Mutating a minibinder against a Pectobacterium TetR family regulator

The target is the TetR family transcriptional regulator C-terminal domain-containing protein from Pectobacterium aquaticum.

Target sequence: MAQMRVALDQPKLRDSIQSYFNFIINSMTIGEPARGCLSTKVALGSGVLDAPIREALQNMLDEIEQIFKTRLSRSEDQADLRVPADEAALLLLTFTRGLVVIERVYQDKVKLNMIAQLFINLLFGNATDHCTHR

Starting binder: MTREELLQALAEIAQKNDPKKAKAVQEIFLYDFFLGNDPLIDIDLSDFSNAEEVLDYFMKKYL

Computed backbone of the complex, before any changes:
Amino acid sequence: MAQMRVALDQPKLRDSIQSYFNFIINSMTIGEPARGCLSTKVALGSGVLDAPIREALQNMLDEIEQIFKTRLSRSEDQADLRVPADEAALLLLTFTRGLVVIERVYQDKVKLNMIAQLFINLLFGNATDHCTHR
Amino acid sequence: MTREELLQALAEIAQKNDPKKAKAVQEIFLYDFFLGNDPLIDIDLSDFSNAEEVLDYFMKKYL
Repeated sequence: MAQMRVALDQPKLRDSIQSYFNFIINSMTIGEPARGCLSTKVALGSGVLDAPIREALQNMLDEIEQIFKTRLSRSEDQADLRVPADEAALLLLTFTRGLVVIERVYQDKVKLNMIAQLFINLLFGNATDHCTHR
Repeated sequence: MTREELLQALAEIAQKNDPKKAKAVQEIFLYDFFLGNDPLIDIDLSDFSNAEEVLDYFMKKYL
């Protein structure tokens, strides 16, 4: 958690989200390809997700979402976001898990960085063609 | 113990009223589940008597 908060603590929000993606992509790609037995159990949807494990995961995800909401909700950054901060936090939470799935299939850090850029562009709206001034 | 038994026991430790241990368990779940990269993948569980010892090892090495 502390490293996640540090990554998000840049002066500008776009840079904070970029720094966050740099952190998580590095964390996903360090070490051996054989990855966590908890992730395997949960990803397979075994239906044997015991209450202690389910509660621990819920509490962790709730804290991560709150970290995102806190960073995304700064008043000086609101004009930069194309969506409300609460919605951006949920999207960022879900998208991070999607990157893990993609990493396991492709094992391609360049591809992960490209996908992260697409997400950042959606959150902040850099497309001039989308901004019609006809 | 198995990896599954370890995760179950760690989750139970996190439910106890010990904020430091609960935080450490949360860091294990952060990397294993959220980031998909088990921070304990290389340990030999036969070297440990229980989940508390594994958690103490993690806390000393990484926290």

All structures and binding outcomes here are computed predictions, and none comes from an experiment.

1. The first trial is Gln8Asn/Leu30Phe/Tyr31Met/Phe33Tyr. Binder Gln8 touches target Ile53, Leu30 touches Met1, Tyr31 grazes Gln3, Phe23 and Ser27, and Phe33 rests on Leu57, Met60 and Leu61. The variant is predicted to bind more avidly than the starting design and becomes the running best. Asn8 adds a hydrogen bond to target Asp50, Phe30 extends to Met4 and Ile64, and Tyr33 adds a hydrogen bond to Arg97, while Met31 has no stable partner. Fuller hydrophobic packing and new polar bonds probably help, though the credit can't be divided.

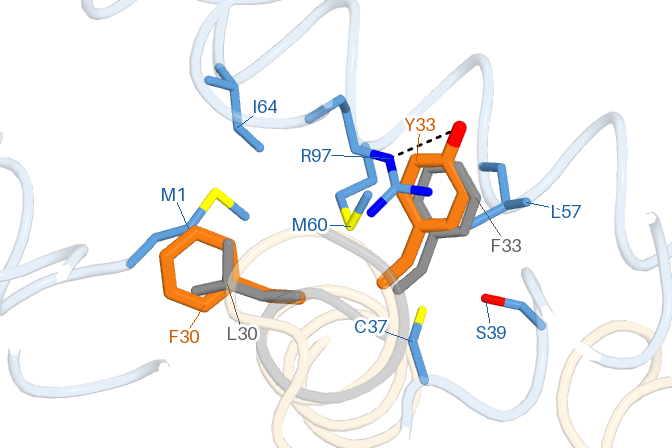
Phe33Tyr and Leu30Phe near target Met1, Leu57, Met60, Ile64 and Arg97, with old side chains gray, new ones orange and target residues blue. Throughout, dashed lines are the polar contacts of just the one model drawn; the text goes by what most predictions agree on, which may be fewer bonds.

2. Next is Leu35Phe/Gly36Ala. Binder Leu35 lies against target Phe23 and Ser27, and the backbone of loop residue Gly36 hydrogen-bonds to Arg104. This variant is expected to bind far less tightly than the running best. Phe35 shifts to target Ile24, Ser27 and Met28, while Ala36 keeps the bond and meets Cys37 and Val100. The contacts don't explain the drop, although the loop may need glycine's backbone freedom.

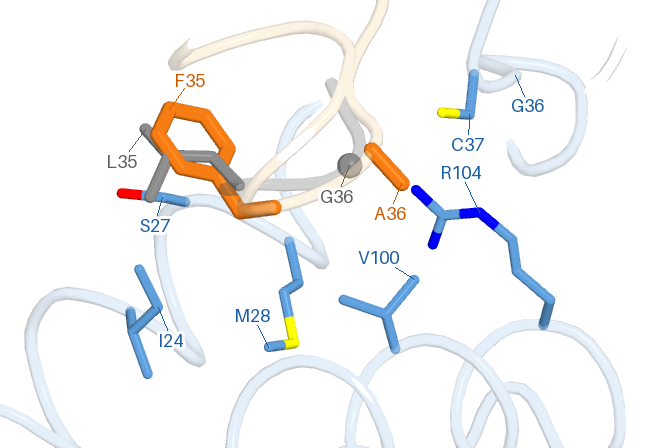
Leu35Phe and Gly36Ala beside target Ile24, Ser27, Met28, Val100 and Arg104.

3. In Glu4Asp/Ala11Leu/Tyr33Asp, binder Glu4 starts near the like-charged target Asp50, Ala11 against Pro52 and Ile53, and Tyr33 against Leu57, Met60, Leu61 and Arg97. Predicted binding goes down sharply, and the binder can't be placed reliably. Swapping an aromatic ring for a carboxylate on a hydrophobic patch is the obvious suspect, though Leu11 could also crowd the helix.

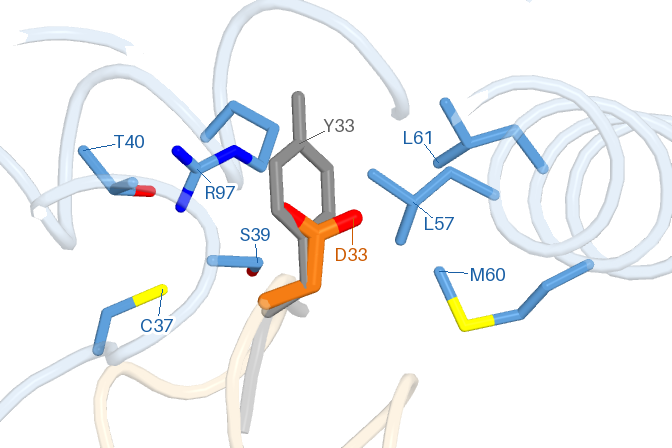
Tyr33Asp laid onto the earlier design's pose, near target Leu57, Met60, Leu61 and Arg97.

4. Glu27Ile/Tyr33Trp/Gly36Tyr/Asp38Val changes Tyr33 again, along with the binder residues that bond to the target's Met1 backbone (Glu27), bond to Arg104 (Gly36) and touch Leu38 (Asp38). The variant is predicted to underperform the running best badly, with no trustworthy pose. Isoleucine can't make the glutamate's hydrogen bond, and the larger rings may not fit.

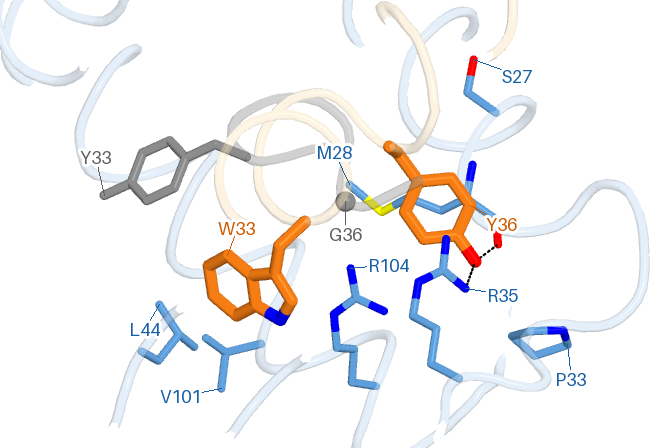
Tyr33Trp and Gly36Tyr with target Ser27, Met28, Leu44 and Arg104.

5. Now comes Leu7Ile/Glu27Asp/Asp38Tyr/Ile41Val. Binder Leu7 contacts target Leu38, Ser39 and Ile53, Glu27 bonds to Met1, Asp38 touches Leu38, and Ile41 touches Arg35. The variant is predicted to bind less avidly than the running best. Asp27 preserves its bond, but Ile7 loses target Ser39, Tyr38 and Val41 contribute little, and binder Asn8 loses its bond to target Asp50. A looser seating of the first helix may be part of the cost.

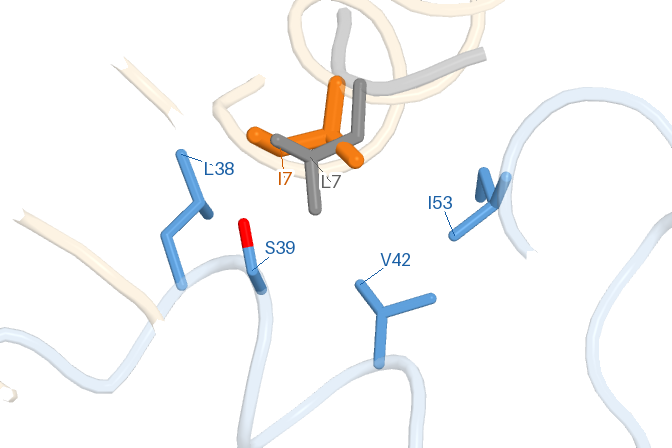
Leu7Ile next to target Leu38, Ser39, Val42 and Ile53.

6. Leu7Ile/Gln26Trp repeats the Leu7 change and replaces binder Gln26, which lies on target Met1 and Met60 and hydrogen-bonds to Glu63. This variant is expected to bind much less tightly than the running best, and no dependable complex emerges. Ile7 still allowed a pose in trial 5, so suspicion falls on the bulky tryptophan, which is unlikely to reproduce glutamine's bond.

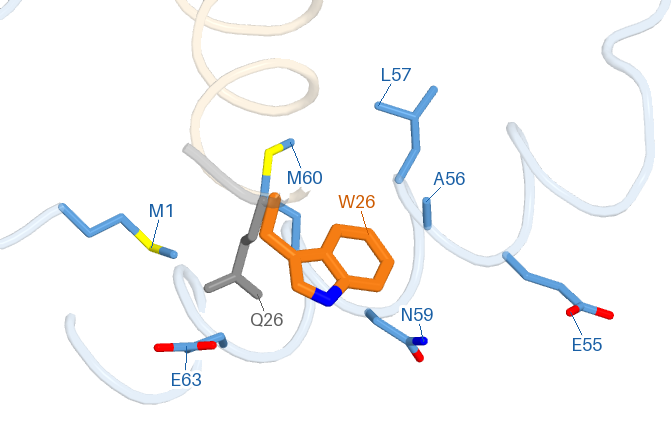
Gln26Trp overlaid on the earlier design's pose, among target Met1, Met60 and Glu63.

7. Arg3Val/Gly36Leu/Asn37Trp alters binder Arg3, which touches target Leu38, and the loop, where Gly36 bonds to Arg104 and Asn37 to the backbone of Ser27 and Ile30. Modelled binding falls steeply. Val3 keeps its contact, but Leu36 trades its bond for packing on target Val100, and Trp37 finds no lasting partner. Hydrophobic bulk seems a poor substitute for the loop's hydrogen bonds.

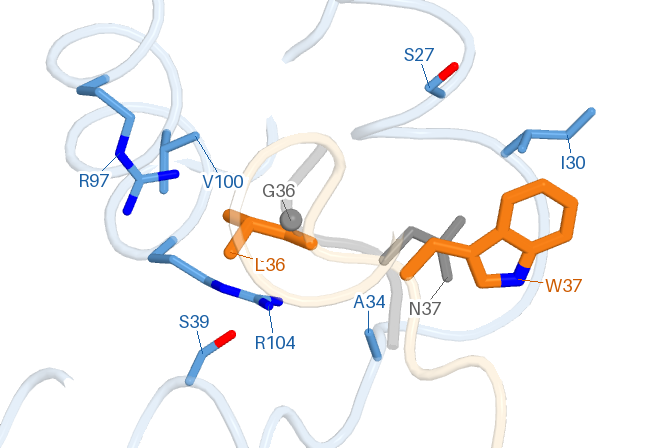
Gly36Leu and Asn37Trp near target Ser27, Ile30, Val100 and Arg104.

8. For Glu27Lys/Phe30Ile/Ile41Met, the original binder contacts are Glu27 with the target's Met1 backbone, Phe30 with Met1, Met4 and Ile64, and Ile41 with Arg35. The variant is expected to fall far short of the running best, and its placement is uncertain. Lysine can't accept a hydrogen bond as glutamate does, and isoleucine lacks the ring's reach, so either could be responsible.

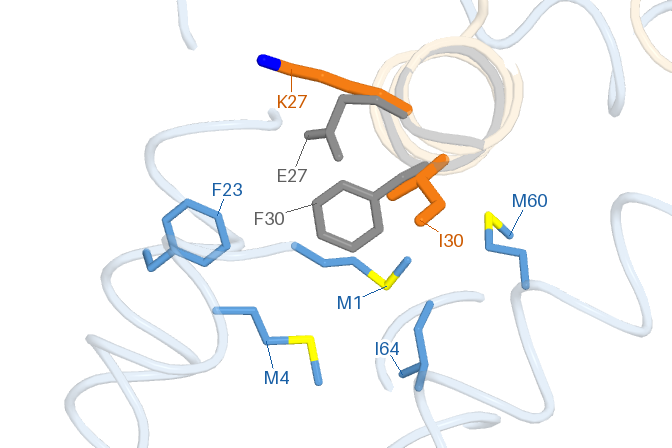
Phe30Ile and Glu27Lys laid onto the earlier design's pose, by target Met1, Met4, Phe23 and Ile64.

9. Next is Phe29Gln/Asp32Ala/Phe34Met/Ile41Thr. Binder Phe29 covers target Ile53, Ala56 and Leu57, Asp32 bonds to Leu38 and Ser39, Phe34 nestles among Ile24, Leu61, Ile64, Phe68, Leu93 and Thr96, and Ile41 touches Arg35. The variant is predicted to bind far less avidly than the running best. Gln29 retains only target Ala56, Ala32 makes a backbone bond to Thr40, Met34 keeps Ile64, Leu93 and Thr96, and Thr41 hardly engages. A polar residue on the nonpolar patch under position 29 is one plausible cause.

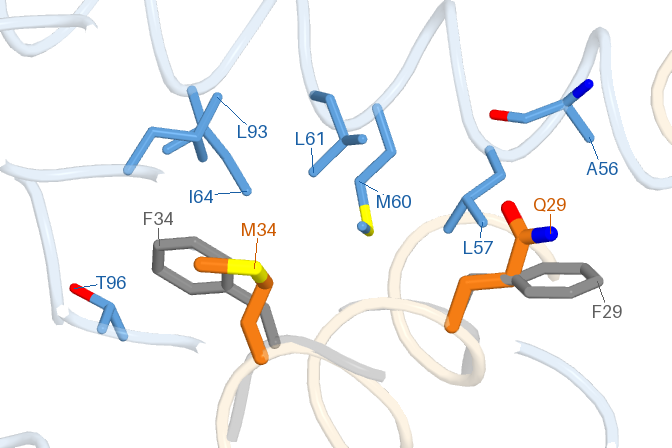
Phe34Met and Phe29Gln against target Ala56, Leu57, Ile64, Leu93 and Thr96.

10. Glu12Gln/Phe30His/Asp32Tyr replaces binder residues touching target Pro52 (Glu12), Met1, Met4 and Ile64 (Phe30), and Cys37 through Ser39 (Asp32). It is expected to bind far less tightly than the running best, and yields no credible pose. Histidine may be too polar for its neighbours, and tyrosine too large for the spot beside the target's backbone.

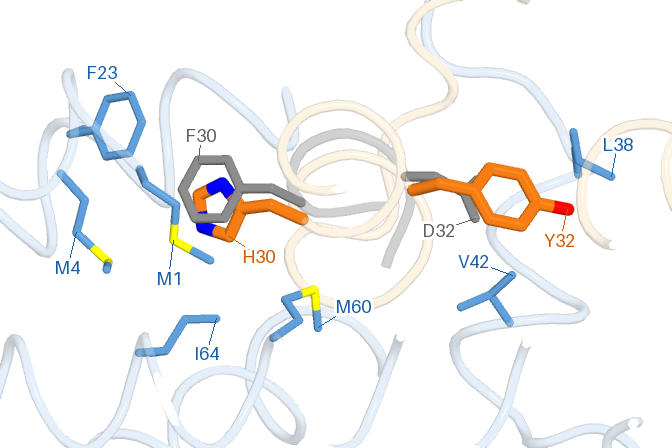
Phe30His and Asp32Tyr with target Met1, Met4, Leu38 and Ile64.

11. Glu4Arg/Phe34Met/Ile41Ala revisits binder Glu4 beside target Asp50, Phe34 in the pocket around Ile64 and Leu93, and Ile41 on Arg35. Predicted binding goes up, and this becomes the running best. Arg4 forms a salt bridge with target Asp50, Met34 sits on Met60, Ile64 and Thr96, and Ala41 only brushes Ala34. Turning repulsion into attraction is the likeliest benefit. Met34 is evidently tolerated here, so it probably doesn't explain trial 9 by itself.

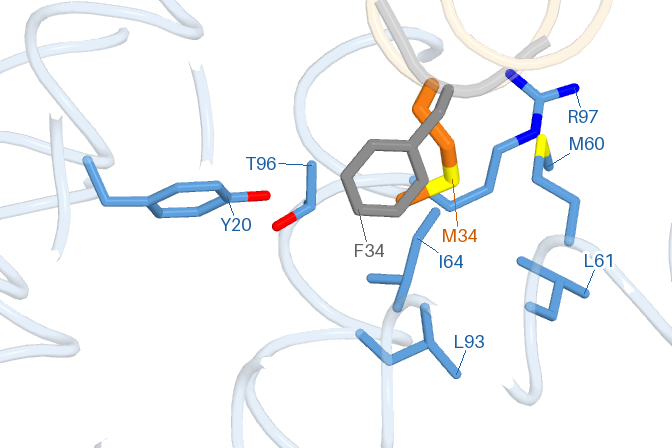
Phe34Met among target Met60, Leu61, Ile64, Leu93 and Thr96.

12. In Asp32Ala/Asp47Gln, binder Asp32 starts with a hydrogen bond to target Ser39, while Asp47 has no regular contact. The variant is predicted to outperform the running best and takes its place. Ala32 just grazes target Thr40 and Leu44, and Gln47 stays clear, but binder Leu7 now reaches Thr40 and Leu44, and Arg3 reaches Cys37. Removing the carboxylate may let this part of the target settle closer, although the reduced negative charge overall could also matter. In hindsight, Phe29Gln looks more suspect in trial 9.

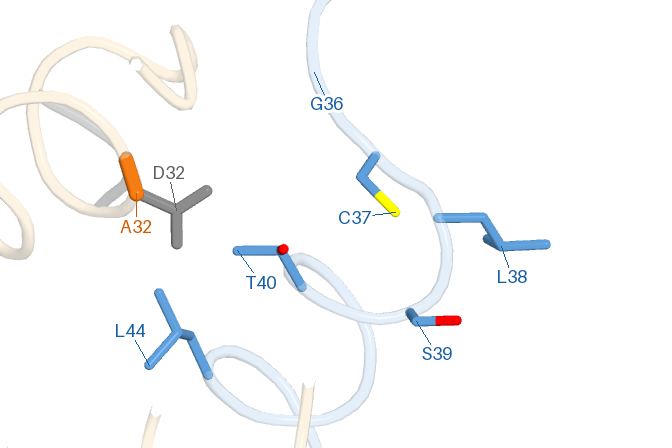
Asp32Ala beside target Ser39, Thr40 and Leu44.

13. Then comes Glu12Arg/Phe30Tyr/Ala41Gly. Binder Glu12 touches target Pro52, Phe30 contacts Met1, Met4, Phe23 and Ile64, and Ala41 touches the target's Gly36. The variant is predicted to bind about as well as the running best, and is not carried forward. Arg12 still meets target Pro52, and Gly41 skims Cys37. Tyr30 gains a hydrogen bond to target Tyr20 but loses Met4 and Phe23, which may be an even trade.

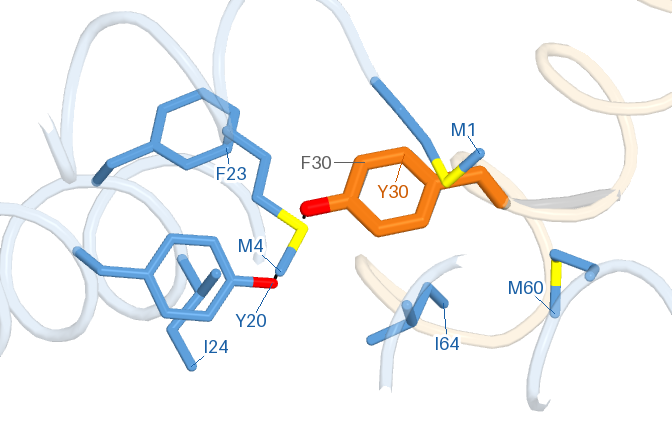
Phe30Tyr with target Met1, Met4, Tyr20, Phe23 and Ile64.

14. Leu7Met/Phe30Tyr/Ala32Pro/Leu35Tyr pairs the same Phe30 change with mutations of binder Leu7 (on target Thr40, Leu44 and Ile53), Ala32 (near Thr40 and Leu44) and Leu35 (on Ser27). It is expected to bind much less tightly than the running best, with no convincing placement. Tyr30 was tolerated in trial 13, so I suspect proline distorting the second helix, or a ring at position 35 as in trial 2.

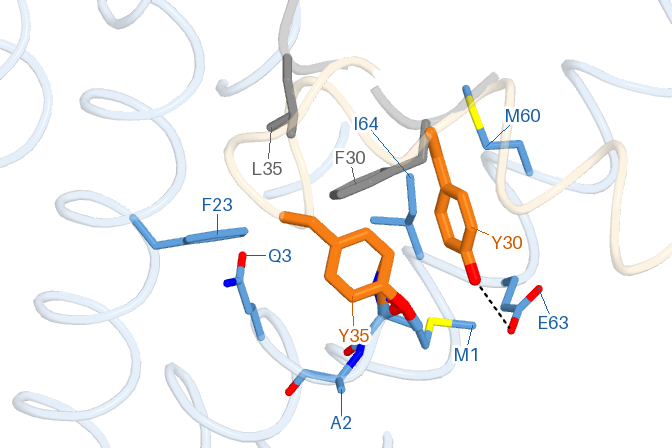
Phe30Tyr and Leu35Tyr near target Met1, Gln3, Phe23 and Ile64.

15. Ala11Gly/Phe30Tyr/Asn37Asp/Ala41Lys again changes binder Phe30, plus Ala11 on target Pro52, Asn37 bonded to the Ser27 backbone, and Ala41 on the target's Gly36. Computed binding goes down. Tyr30 again bonds to target Tyr20, but Gly11 scarcely reaches Pro52, and Asp37 and Lys41 have no steady partners. Aspartate can't donate a hydrogen bond as asparagine does, and glycine may weaken the first helix.

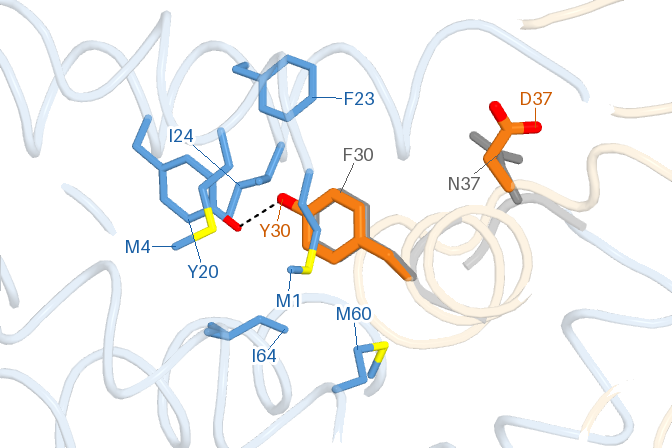
Phe30Tyr and Asn37Asp, with target Met1, Tyr20, Phe23 and Ile64 drawn.

16. In Gln15Tyr/Gly36Gln, binder Gln15 starts out bonded to target Glu55, and Gly36 to Arg104. The variant is expected to underperform the running best. Tyr15 keeps its bond, whereas Gln36 loses its own and leans on target Val100. Every replacement of binder Gly36 has come in a poorer variant, suggesting the loop favors glycine, though no trial changes it alone.

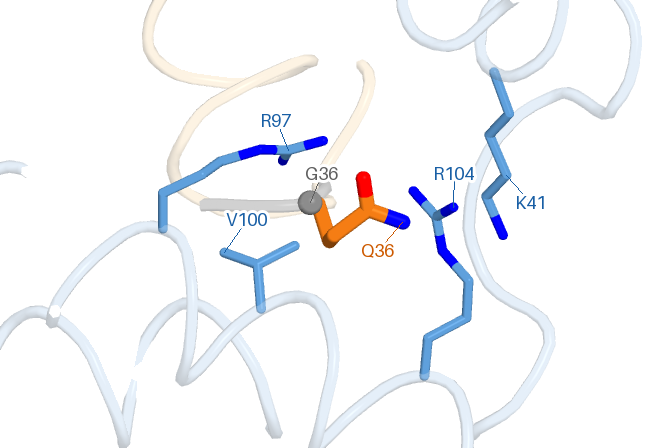
Gly36Gln near target Lys41, Arg97, Val100 and Arg104.

17. Leu7Ile/Gln26Ile/Tyr33Leu changes binder Leu7 (on target Thr40, Leu44 and Ile53), Gln26 (bonded to Glu63) and Tyr33 (on Leu44, Leu57, Met60 and Arg97). The variant is predicted to bind far less avidly than the running best, and its pose is unresolved. Ile26 can't bond to target Glu63, and Leu33 probably covers less than the ring did.

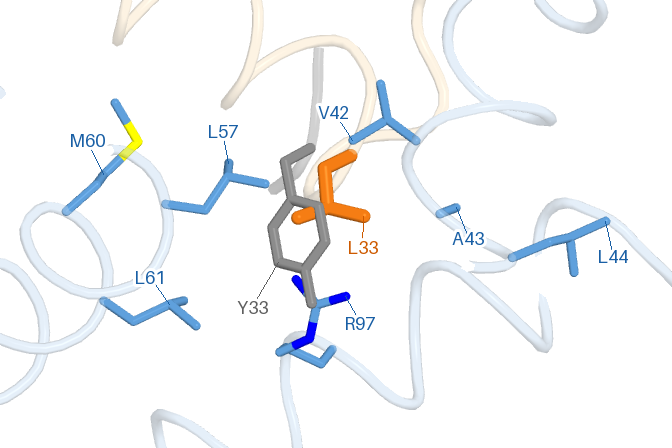
Tyr33Leu among target Leu44, Leu57, Met60 and Arg97.

18. In Asn8Tyr/Glu12Lys/Glu27Leu/Ala41Asp, binder Asn8 starts bonded to target Asp50, Glu12 touching Pro52, Glu27 bonded to Met1, and Ala41 touching the target's Gly36. This variant is expected to bind far less tightly than the running best. Tyr8 touches target Asp50 and Pro52 without a hydrogen bond, Lys12 stays on Pro52, and Asp41 grazes Arg35. Leu27 disengages, and binder Phe30 loses target Met1 and Phe23. The lost polar anchors probably explain much of the drop.

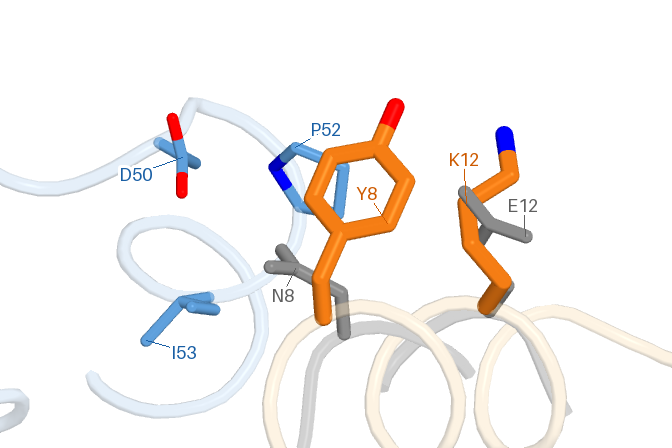
Asn8Tyr and Glu12Lys beside target Asp50, Pro52 and Ile53.

The overall best is the trial 12 design, which carries the mutations from trials 1, 11 and 12. It is predicted to bind far better than the start, with a confidently modelled interface.

Final binder: MTRRELLNALAEIAQKNDPKKAKAVQEIFFMAYMLGNDPLADIDLSQFSNAEEVLDYFMKKYL

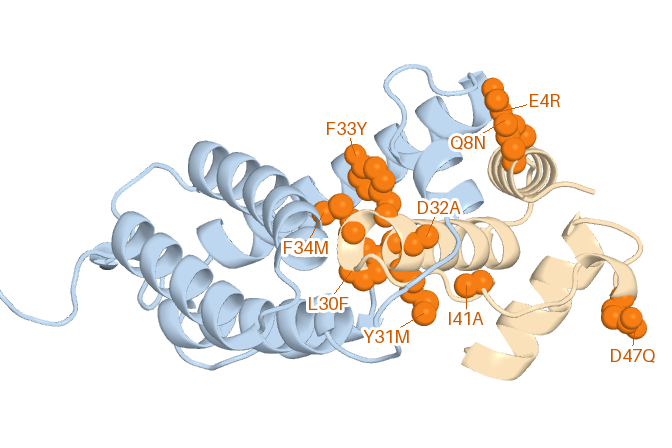
The whole final complex, with the target pale blue, the binder pale orange and side chains that differ from the start as orange spheres.

Since mutations always come in groups, the lessons for single positions are inferences. The predictions favor a hydrophobic core on the binder's second helix: Phe29 on target Ala56 and Leu57, phenylalanine or tyrosine at 30 by Met1 and Ile64, Tyr33 between Leu44, Leu57, Met60 and Arg97, and methionine or phenylalanine at 34 by Ile64 and Thr96. Leucine suits binder positions 7 and 35, and alanine suits 11 and 32.

Around that core they favor matched polar groups: binder Arg4 and Asn8 for target Asp50, Gln26 for Glu63, Glu27 for the Met1 backbone, and Gly36 and Asn37 for Arg104 and Ser27. Binder positions 12 and 41 look more forgiving. The predictions argue against an acid facing target Asp50, replacing the core rings at binder positions 29, 30 and 33 with smaller polar or aliphatic residues, proline in the second helix, rings at 35, any side chain at 36, and trading the polar anchors for hydrophobic bulk.